Interviewer: The target is an antitoxin Xre/MbcA/ParS toxin-binding domain-containing protein from Dyella.

Target sequence: MIDRQEDRITTLIALVLRLVKESGEDAHFDAELWTRTWLATPLPALGGVPPISYLDSDGGYERVAQLLLRMQSGAFS

Starting minibinder: MKLEEALELAADYLRKFAKKKGLSRAERMMVHAAIEKFIYEDAKDLKEVSKKTLKKILKKHKKTVPELKKSYSPSALKALRDFIDEFAEELDN

The predicted pose of the binder on its target:
């Protein structure tokens, strides 16, 4: 029985890892640790709720993925 | 200023800083996330945040940046330290 939240976390880790590889960053980056830490961090854009709390719904997951991608482009709001 | 304004001020400066320094998208993301966390942790319960207080928050958290080396690349850590120094100096103006 695969945990849907864990599948979504794995997908987000893969997105971060892909970004790092595309950016040519040093191999010292731990994409899993970074992503899990970020998911557990209360975010102002979510009203102080950690993103991991949003991963159980399709809409919440999409919002979290968009927030992650927006940080890469410099869009803060 | 309010918390949201402080976060936006930091983000505006980060966009300028990232362009000037030629940060990769990954470095930009990692610096963004760290700065947002640092400001939010100490300012979320404040009625308002002065530039002096924001500078103090940044200088406080600069001391913890080496602890991020488990997940942050060396170049991202350097960018984060440099951003803190330059943003803190900008806040004096």
């Amino acid at each position: 029985m695969i945990d849907r939240q864990e599948d979504r976390i794995t997908t987000l880790i893969a997105l971060v890892l892909r970004l790092v590889k595309e950016s040519g960053e040093d191999a010292h980056f731990d994409a899993e640790l970074w992503t899990r830490t970020w998911l557990a961090t209360p975010l102002p854009a979510l009203g102080g709720v950690p993103p991991i709390s949003y991963l159980d719904s399709d809409g919440g997951y999409e919002r979290v993925a968009q927030l992650l991608l927006r940080m890469q482009s410099g869009a803060f709001s | 200023m309010k918390l949201e304004e402080a976060l936006e001020l930091a983000a505006d400066y980060l966009r300028k800083f990232a362009k000037k320094k030629g940060l990769s998208r990954a470095e930009r993301m990692m610096v963004h996330a760290a700065i947002e966390k640092f400001i939010y942790e100490d300012a979320k319960d404040l009625k308002e945040v002065s530039k002096k207080t924001l500078k103090k928050i940044l200088k406080k958290h600069k001391k913890t940046v080496p602890e991020l080396k488990k997940s942050y690349s060396p170049s991202a850590l350097k960018a984060l330290r440099d951003f803190i120094d330059e943003f803190a100096e900008e806040l004096d103006n």

Designer: All structures and binding outcomes here are computer predictions, not measurements.

Interviewer: The first mutant changes the binder's M to R at position 29 and Y to F at position 40. Is that predicted to improve binding, or is it a liability?

Designer: A large liability, with no reliable bound structure emerging. In the parent, our best design so far, M29 rests against target L19, W34, M71 and Q72, and Y40 against P42, P44 and G48. A charge in that oily patch around M29 could be costly, but I can't separate the edits.

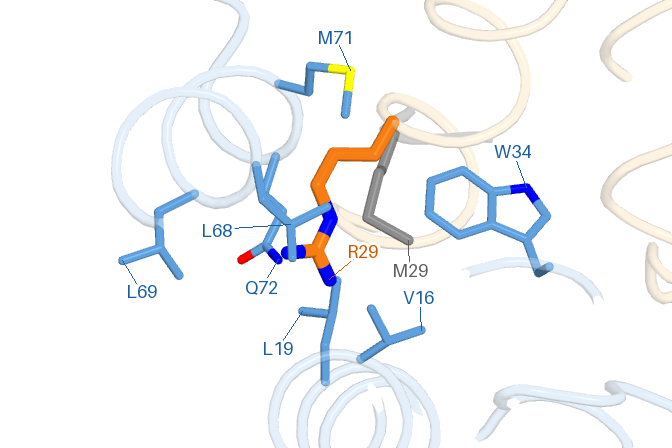
M to R at position 29, overlaid on the parent's pose near target L19, W34 and M71, with the old side chain gray, the new orange and target residues blue. Dashes in these pictures mark polar contacts in a single prediction; the description keeps to bonds found in a majority of the models.

Interviewer: Is predicted binding better with E to H at position 8?

Designer: No, about the same, so the parent stays. In helix 1, E8 only grazes target F76, and histidine makes no lasting contact.

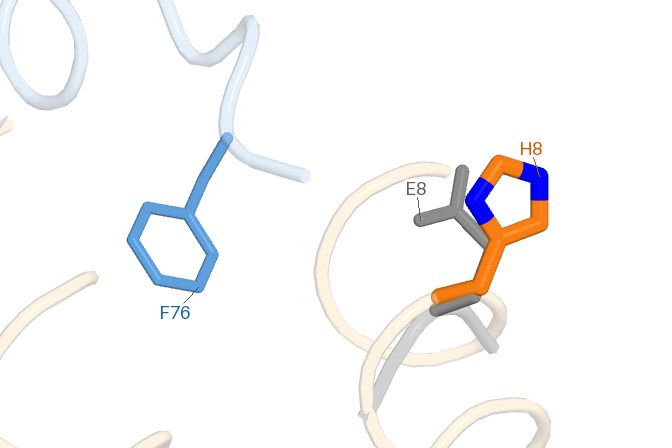
E to H at position 8, with target F76.

Interviewer: Where does Y to I at position 40 stand in predicted binding?

Designer: Far behind the parent. Isoleucine, here in helix 2, touches target L43 and P44 but loses P42 and G48. A broad ring probably covers this proline-rich loop better than a short, branched chain.

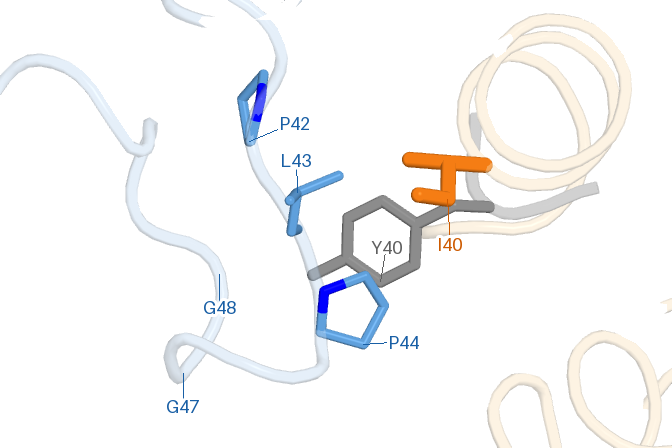
Y to I at position 40, with target P42, L43, P44 and G48.

Interviewer: Would you expect K to V at position 70 to loosen the hold?

Designer: No, the predicted hold is essentially unchanged. In helix 3, lysine skims target H28, D30 and L33. Valine settles against L33, apparently adding too little to be kept.

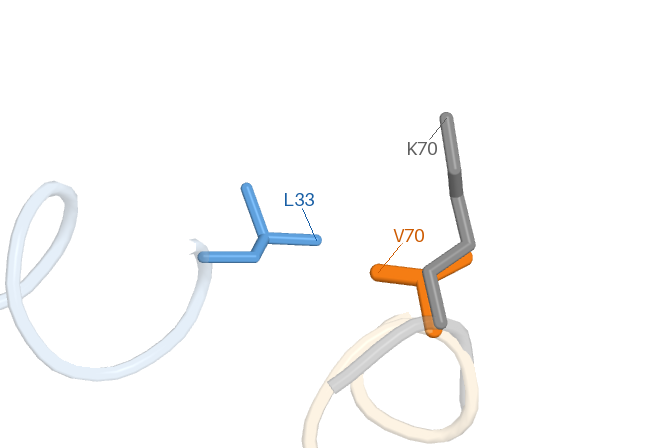
K to V at position 70, with target L33.

Interviewer: Should I expect L to Q at position 7, with A to K at position 33, to leave binding intact?

Designer: Expect a large change for the worse. Q7 keeps target P44 but loses F76. Where A33 simply met target W34, lysine also reaches W38 and hydrogen-bonds to T37, and the binder shifts. Lost nonpolar contact or crowding could be responsible.

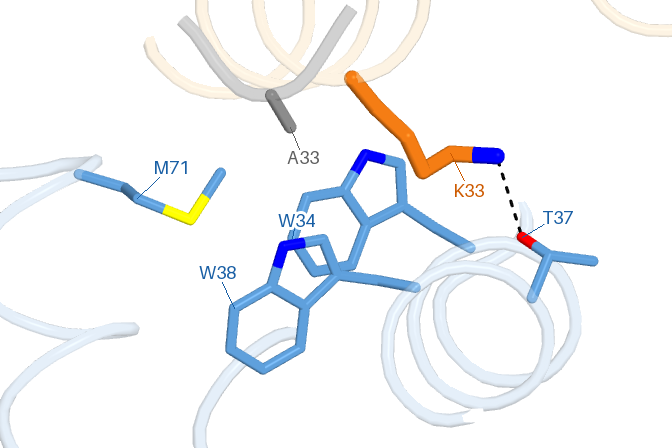
A to K at position 33, with target W34, T37 and W38.

Interviewer: Is M to W at position 29 a predicted help or a liability?

Designer: A severe liability. Tryptophan adds target V16, V20 and L68 but loses Q72, while the binder's A26, H32 and A33 lose their contacts with target L19, M71 and W34, respectively. I infer that the rigid ring displaces its helix 2 neighbours where flexible methionine fits.

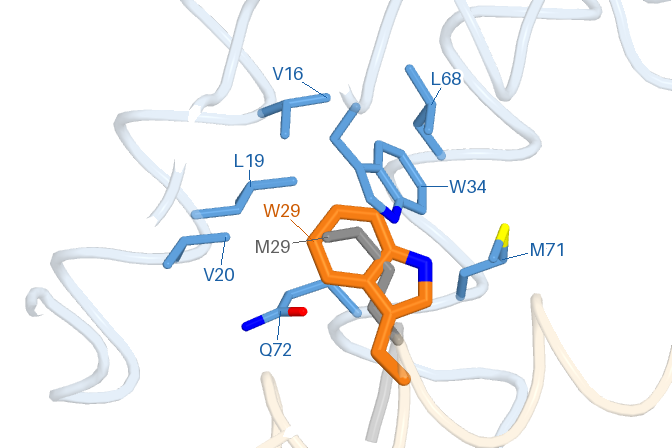
M to W at position 29, with target V16, L19, V20, W34, L68 and M71.

Interviewer: Does R to Q at position 15 give better modelled binding?

Designer: No, much the same, and it isn't kept. Helix 1 loses a hydrogen bond to the backbone of target G74, while binder R25 gains a salt bridge with target E22. Either the bond is dispensable or the changes offset each other.

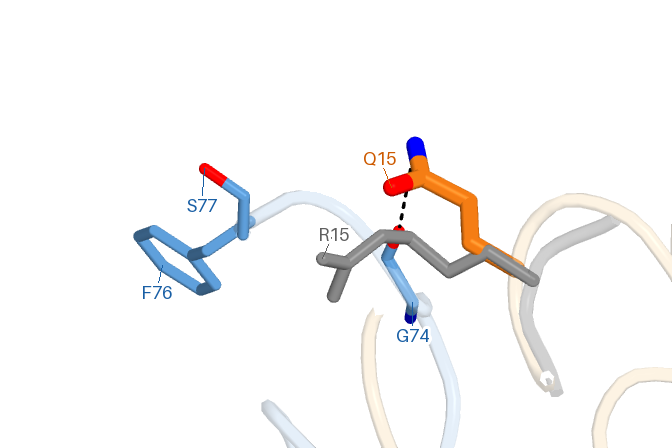
R to Q at position 15, with target G74, F76 and S77.

Interviewer: Where do predictions place R to F at position 25, with P to K at position 74?

Designer: Far behind the parent. F25 lies against target L19 and Q72 without arginine's hydrogen bond to Q72, and binder A26 and M29 lose L19. Position 74 goes from brushing target H28 to no stable contact. The disruption in helix 2 is suggestive, but either edit could contribute.

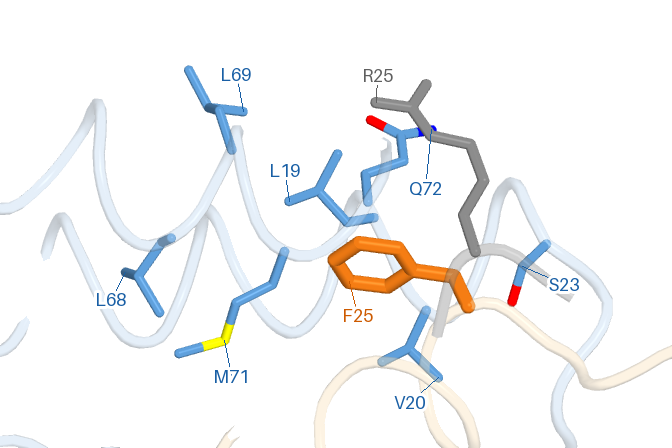
R to F at position 25, with target L19 and Q72.

Interviewer: Would S to P at position 73 loosen the modelled hold?

Designer: No, it tightens it, and this mutant becomes the parent. Serine's hydrogen bond to target E25 gives way to proline nestling against V20, E25 and F29. Binder M29 also gains target V16 and L68. The compact ring probably suits this partly nonpolar patch and may stiffen the loop before helix 4.

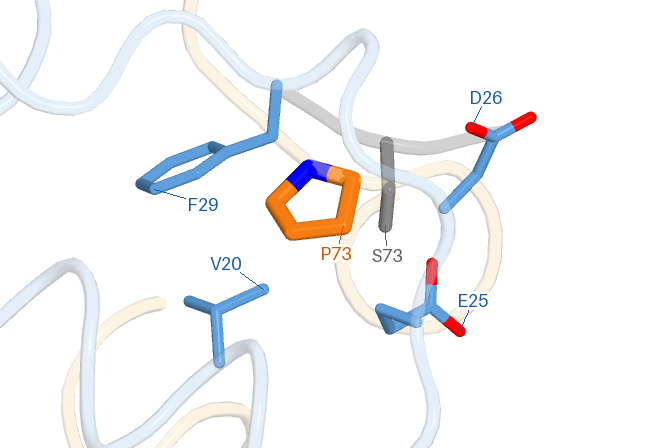
S to P at position 73, with target V20, E25 and F29.

Interviewer: Should I expect S to W at position 71 to change binding?

Designer: Yes, for the worse. In helix 3, tryptophan meets the same target residues as serine, L33 and W34. Its bulk finds no new partner and may be hard to accommodate.

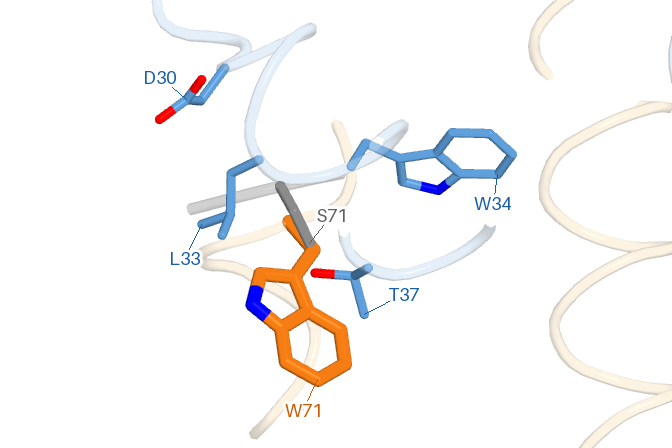
S to W at position 71, with target L33 and W34.

Interviewer: Does A to E at position 26 improve predicted binding, or hurt it?

Designer: It hurts. Glutamate keeps alanine's contacts with target L19 and V20 and adds a hydrogen bond to S23. That may not repay the cost of placing a charge against nonpolar side chains, near the target's acidic E25.

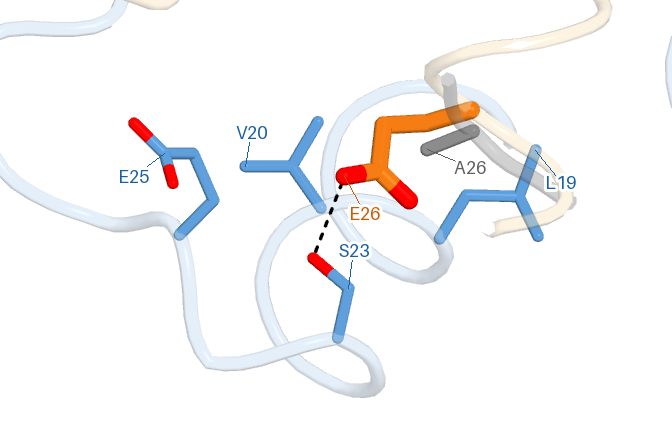
A to E at position 26, with target L19, V20, S23 and E25.

Interviewer: Is predicted binding better with H to F at position 32?

Designer: No, about the same, so the parent stays. Histidine touches target M71, and phenylalanine adds F76, but that extra aromatic contact brings no clear benefit.

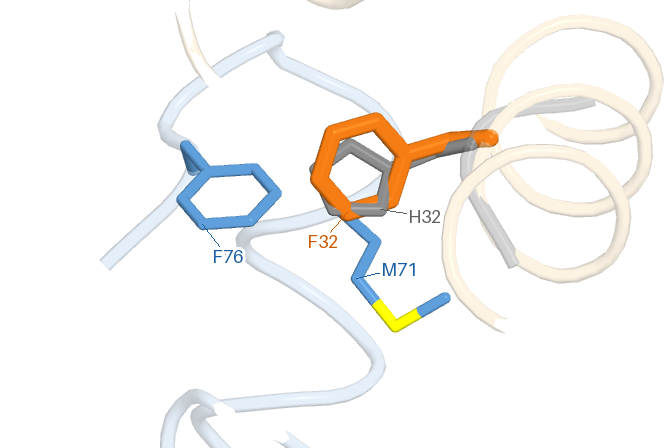
H to F at position 32, with target M71 and F76.

Interviewer: Where does S to F at position 71 stand in the predictions?

Designer: Behind the parent. Phenylalanine keeps target L33 but trades W34 for T37. Taken with tryptophan, this suggests little room for large rings here.

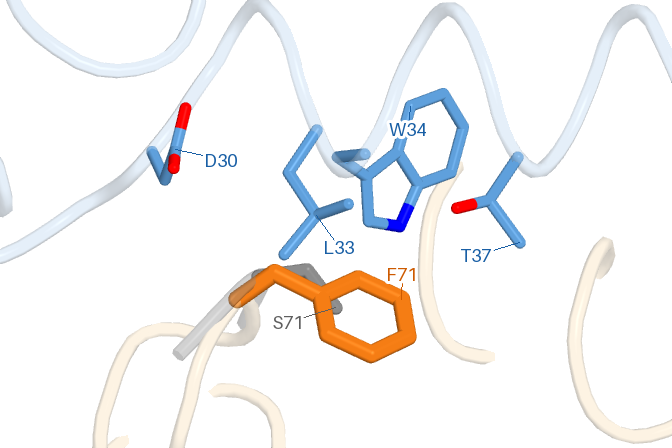
S to F at position 71, with target L33, W34 and T37.

Interviewer: Would you expect Y to F at position 13, with F to W at position 38, to loosen the hold?

Designer: No, the predicted hold tightens, and both carry forward. Neither binder position steadily touches the target before or after, so contacts don't explain it. The binder's own packing may improve, through either edit or both.

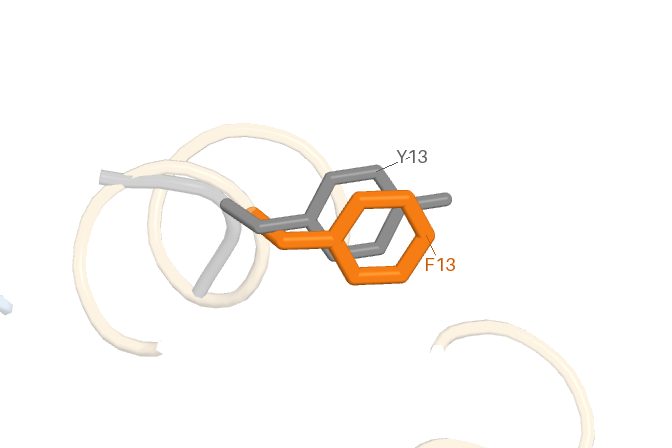
Y to F at position 13, with no target residue close enough to show.

Interviewer: Does P to F at position 73 leave predicted binding intact?

Designer: It changes it for the worse. Phenylalanine keeps target V20 and F29 and swaps E25 for D26. Nearby, binder K70 loses a backbone hydrogen bond with target D30, and binder S75 loses its bond to E25. The larger ring seems to unsettle the loop.

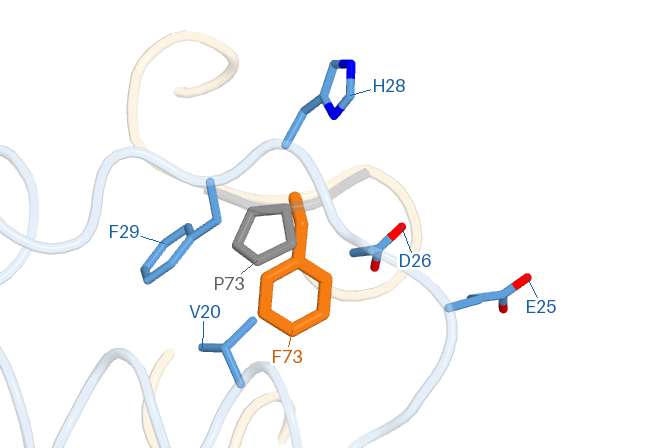
P to F at position 73, with target V20, E25, D26 and F29.

Interviewer: Is H to V at position 32 a predicted improvement or a liability?

Designer: An improvement, giving a new parent. Valine keeps target M71 and adds G74, A75 and F76. Binder A10 and L14 gain target F76 and G74, respectively, and M29 forms a backbone hydrogen bond with M71. A small nonpolar side chain may let the target's tail lie closer than either ring does.

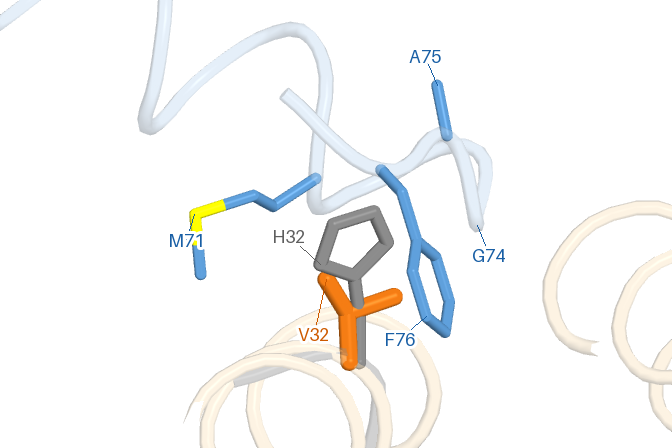
H to V at position 32, with target M71, G74, A75 and F76.

Interviewer: Is modelled binding better with A to Q at position 26 and E to W at position 36?

Designer: No, far worse, with no dependable placement on the target. In the parent, A26 sits against target L19 and V20, while E36 touches P44 and F76 and hydrogen-bonds to S77. Both edits add bulk, and tryptophan can't accept hydrogen bonds as glutamate does, but neither can be singled out.

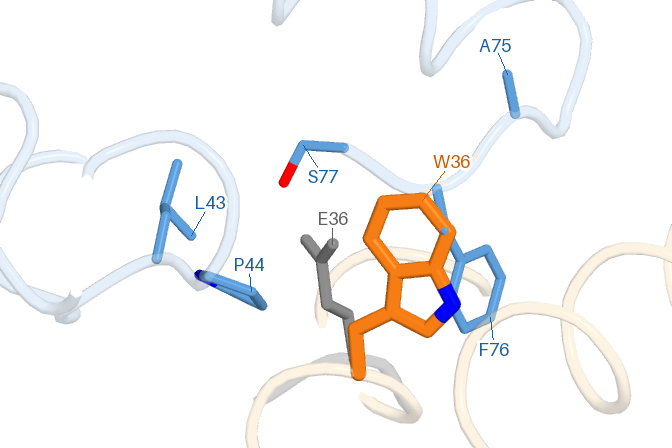
E to W at position 36, overlaid on the parent's pose near target P44, F76 and S77.

Interviewer: Where does P to H at position 73 fall in predicted binding?

Designer: Behind the parent. Histidine keeps target F29 and hydrogen-bonds to the backbone of E25, but loses V20. Binder K70 and Y72 lose their hydrogen bonds to target D30 and W34. Again, proline seems better at positioning its neighbours.

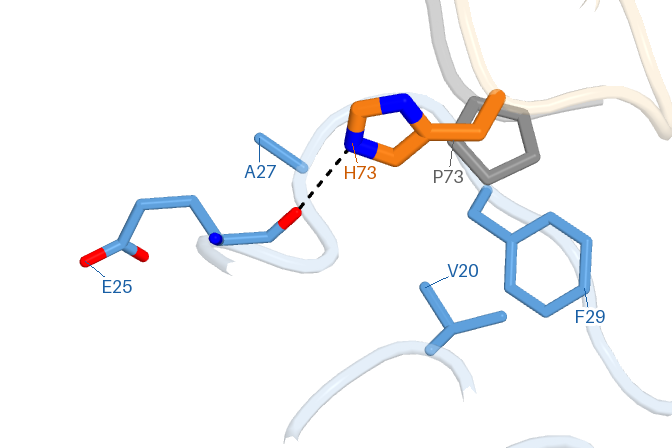
P to H at position 73, with target V20, E25 and F29.

Interviewer: Would you expect M to R at position 29, with K to R at position 70, to loosen the hold?

Designer: Yes, the predicted hold loosens greatly. R70 keeps lysine's contacts and adds a salt bridge with target D30. R29 hydrogen-bonds to the backbone of target L67 and keeps L68, but abandons V16, L19, W34, M71 and Q72. Binder V32 also loses target M71 and G74. I suspect R29, though it never appears alone.

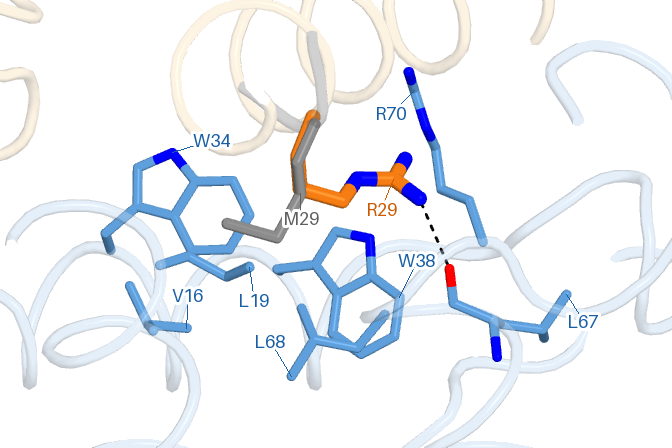
M to R at position 29, with target V16, L19, W34, L67 and L68.

Interviewer: Which design is best overall?

Designer: The one combining S to P at position 73, Y to F at position 13, F to W at position 38 and H to V at position 32. Its predicted binding is far better than the start's, with a confidently modelled interface.

Final sequence: MKLEEALELAADFLRKFAKKKGLSRAERMMVVAAIEKWIYEDAKDLKEVSKKTLKKILKKHKKTVPELKKSYPPSALKALRDFIDEFAEELDN

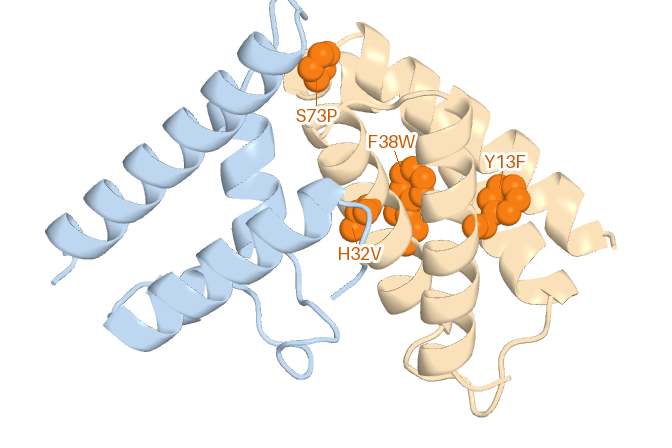
The final complex, target pale blue and binder pale orange, with side chains that differ from the start as orange spheres.

Interviewer: What does this target want from a binder?

Designer: The predictions favor a close, largely nonpolar fit along helix 2. That means flexible M29 in the target's patch around L19, W34 and M71, small A26 against L19 and V20, compact V32 by the target's tail, and a ring like Y40 over P42 and P44. Beyond that helix, they favor a small residue at binder position 71 and proline at 73, against target V20 and F29. Binder F13 and W38 help as a pair, apparently indirectly.

I would also keep binder L7 against target F76, A33 against W34, and the polar partners R25 and E36 facing target E22 and S77, though these change only in paired edits. Binder positions 8, 15 and 70 tolerate the single edits tried.

The predictions argue against tryptophan and probably arginine at 29, glutamate at 26, isoleucine at 40, and aromatic side chains at 71 or 73. An added hydrogen bond is unlikely to help if it disturbs the surrounding fit.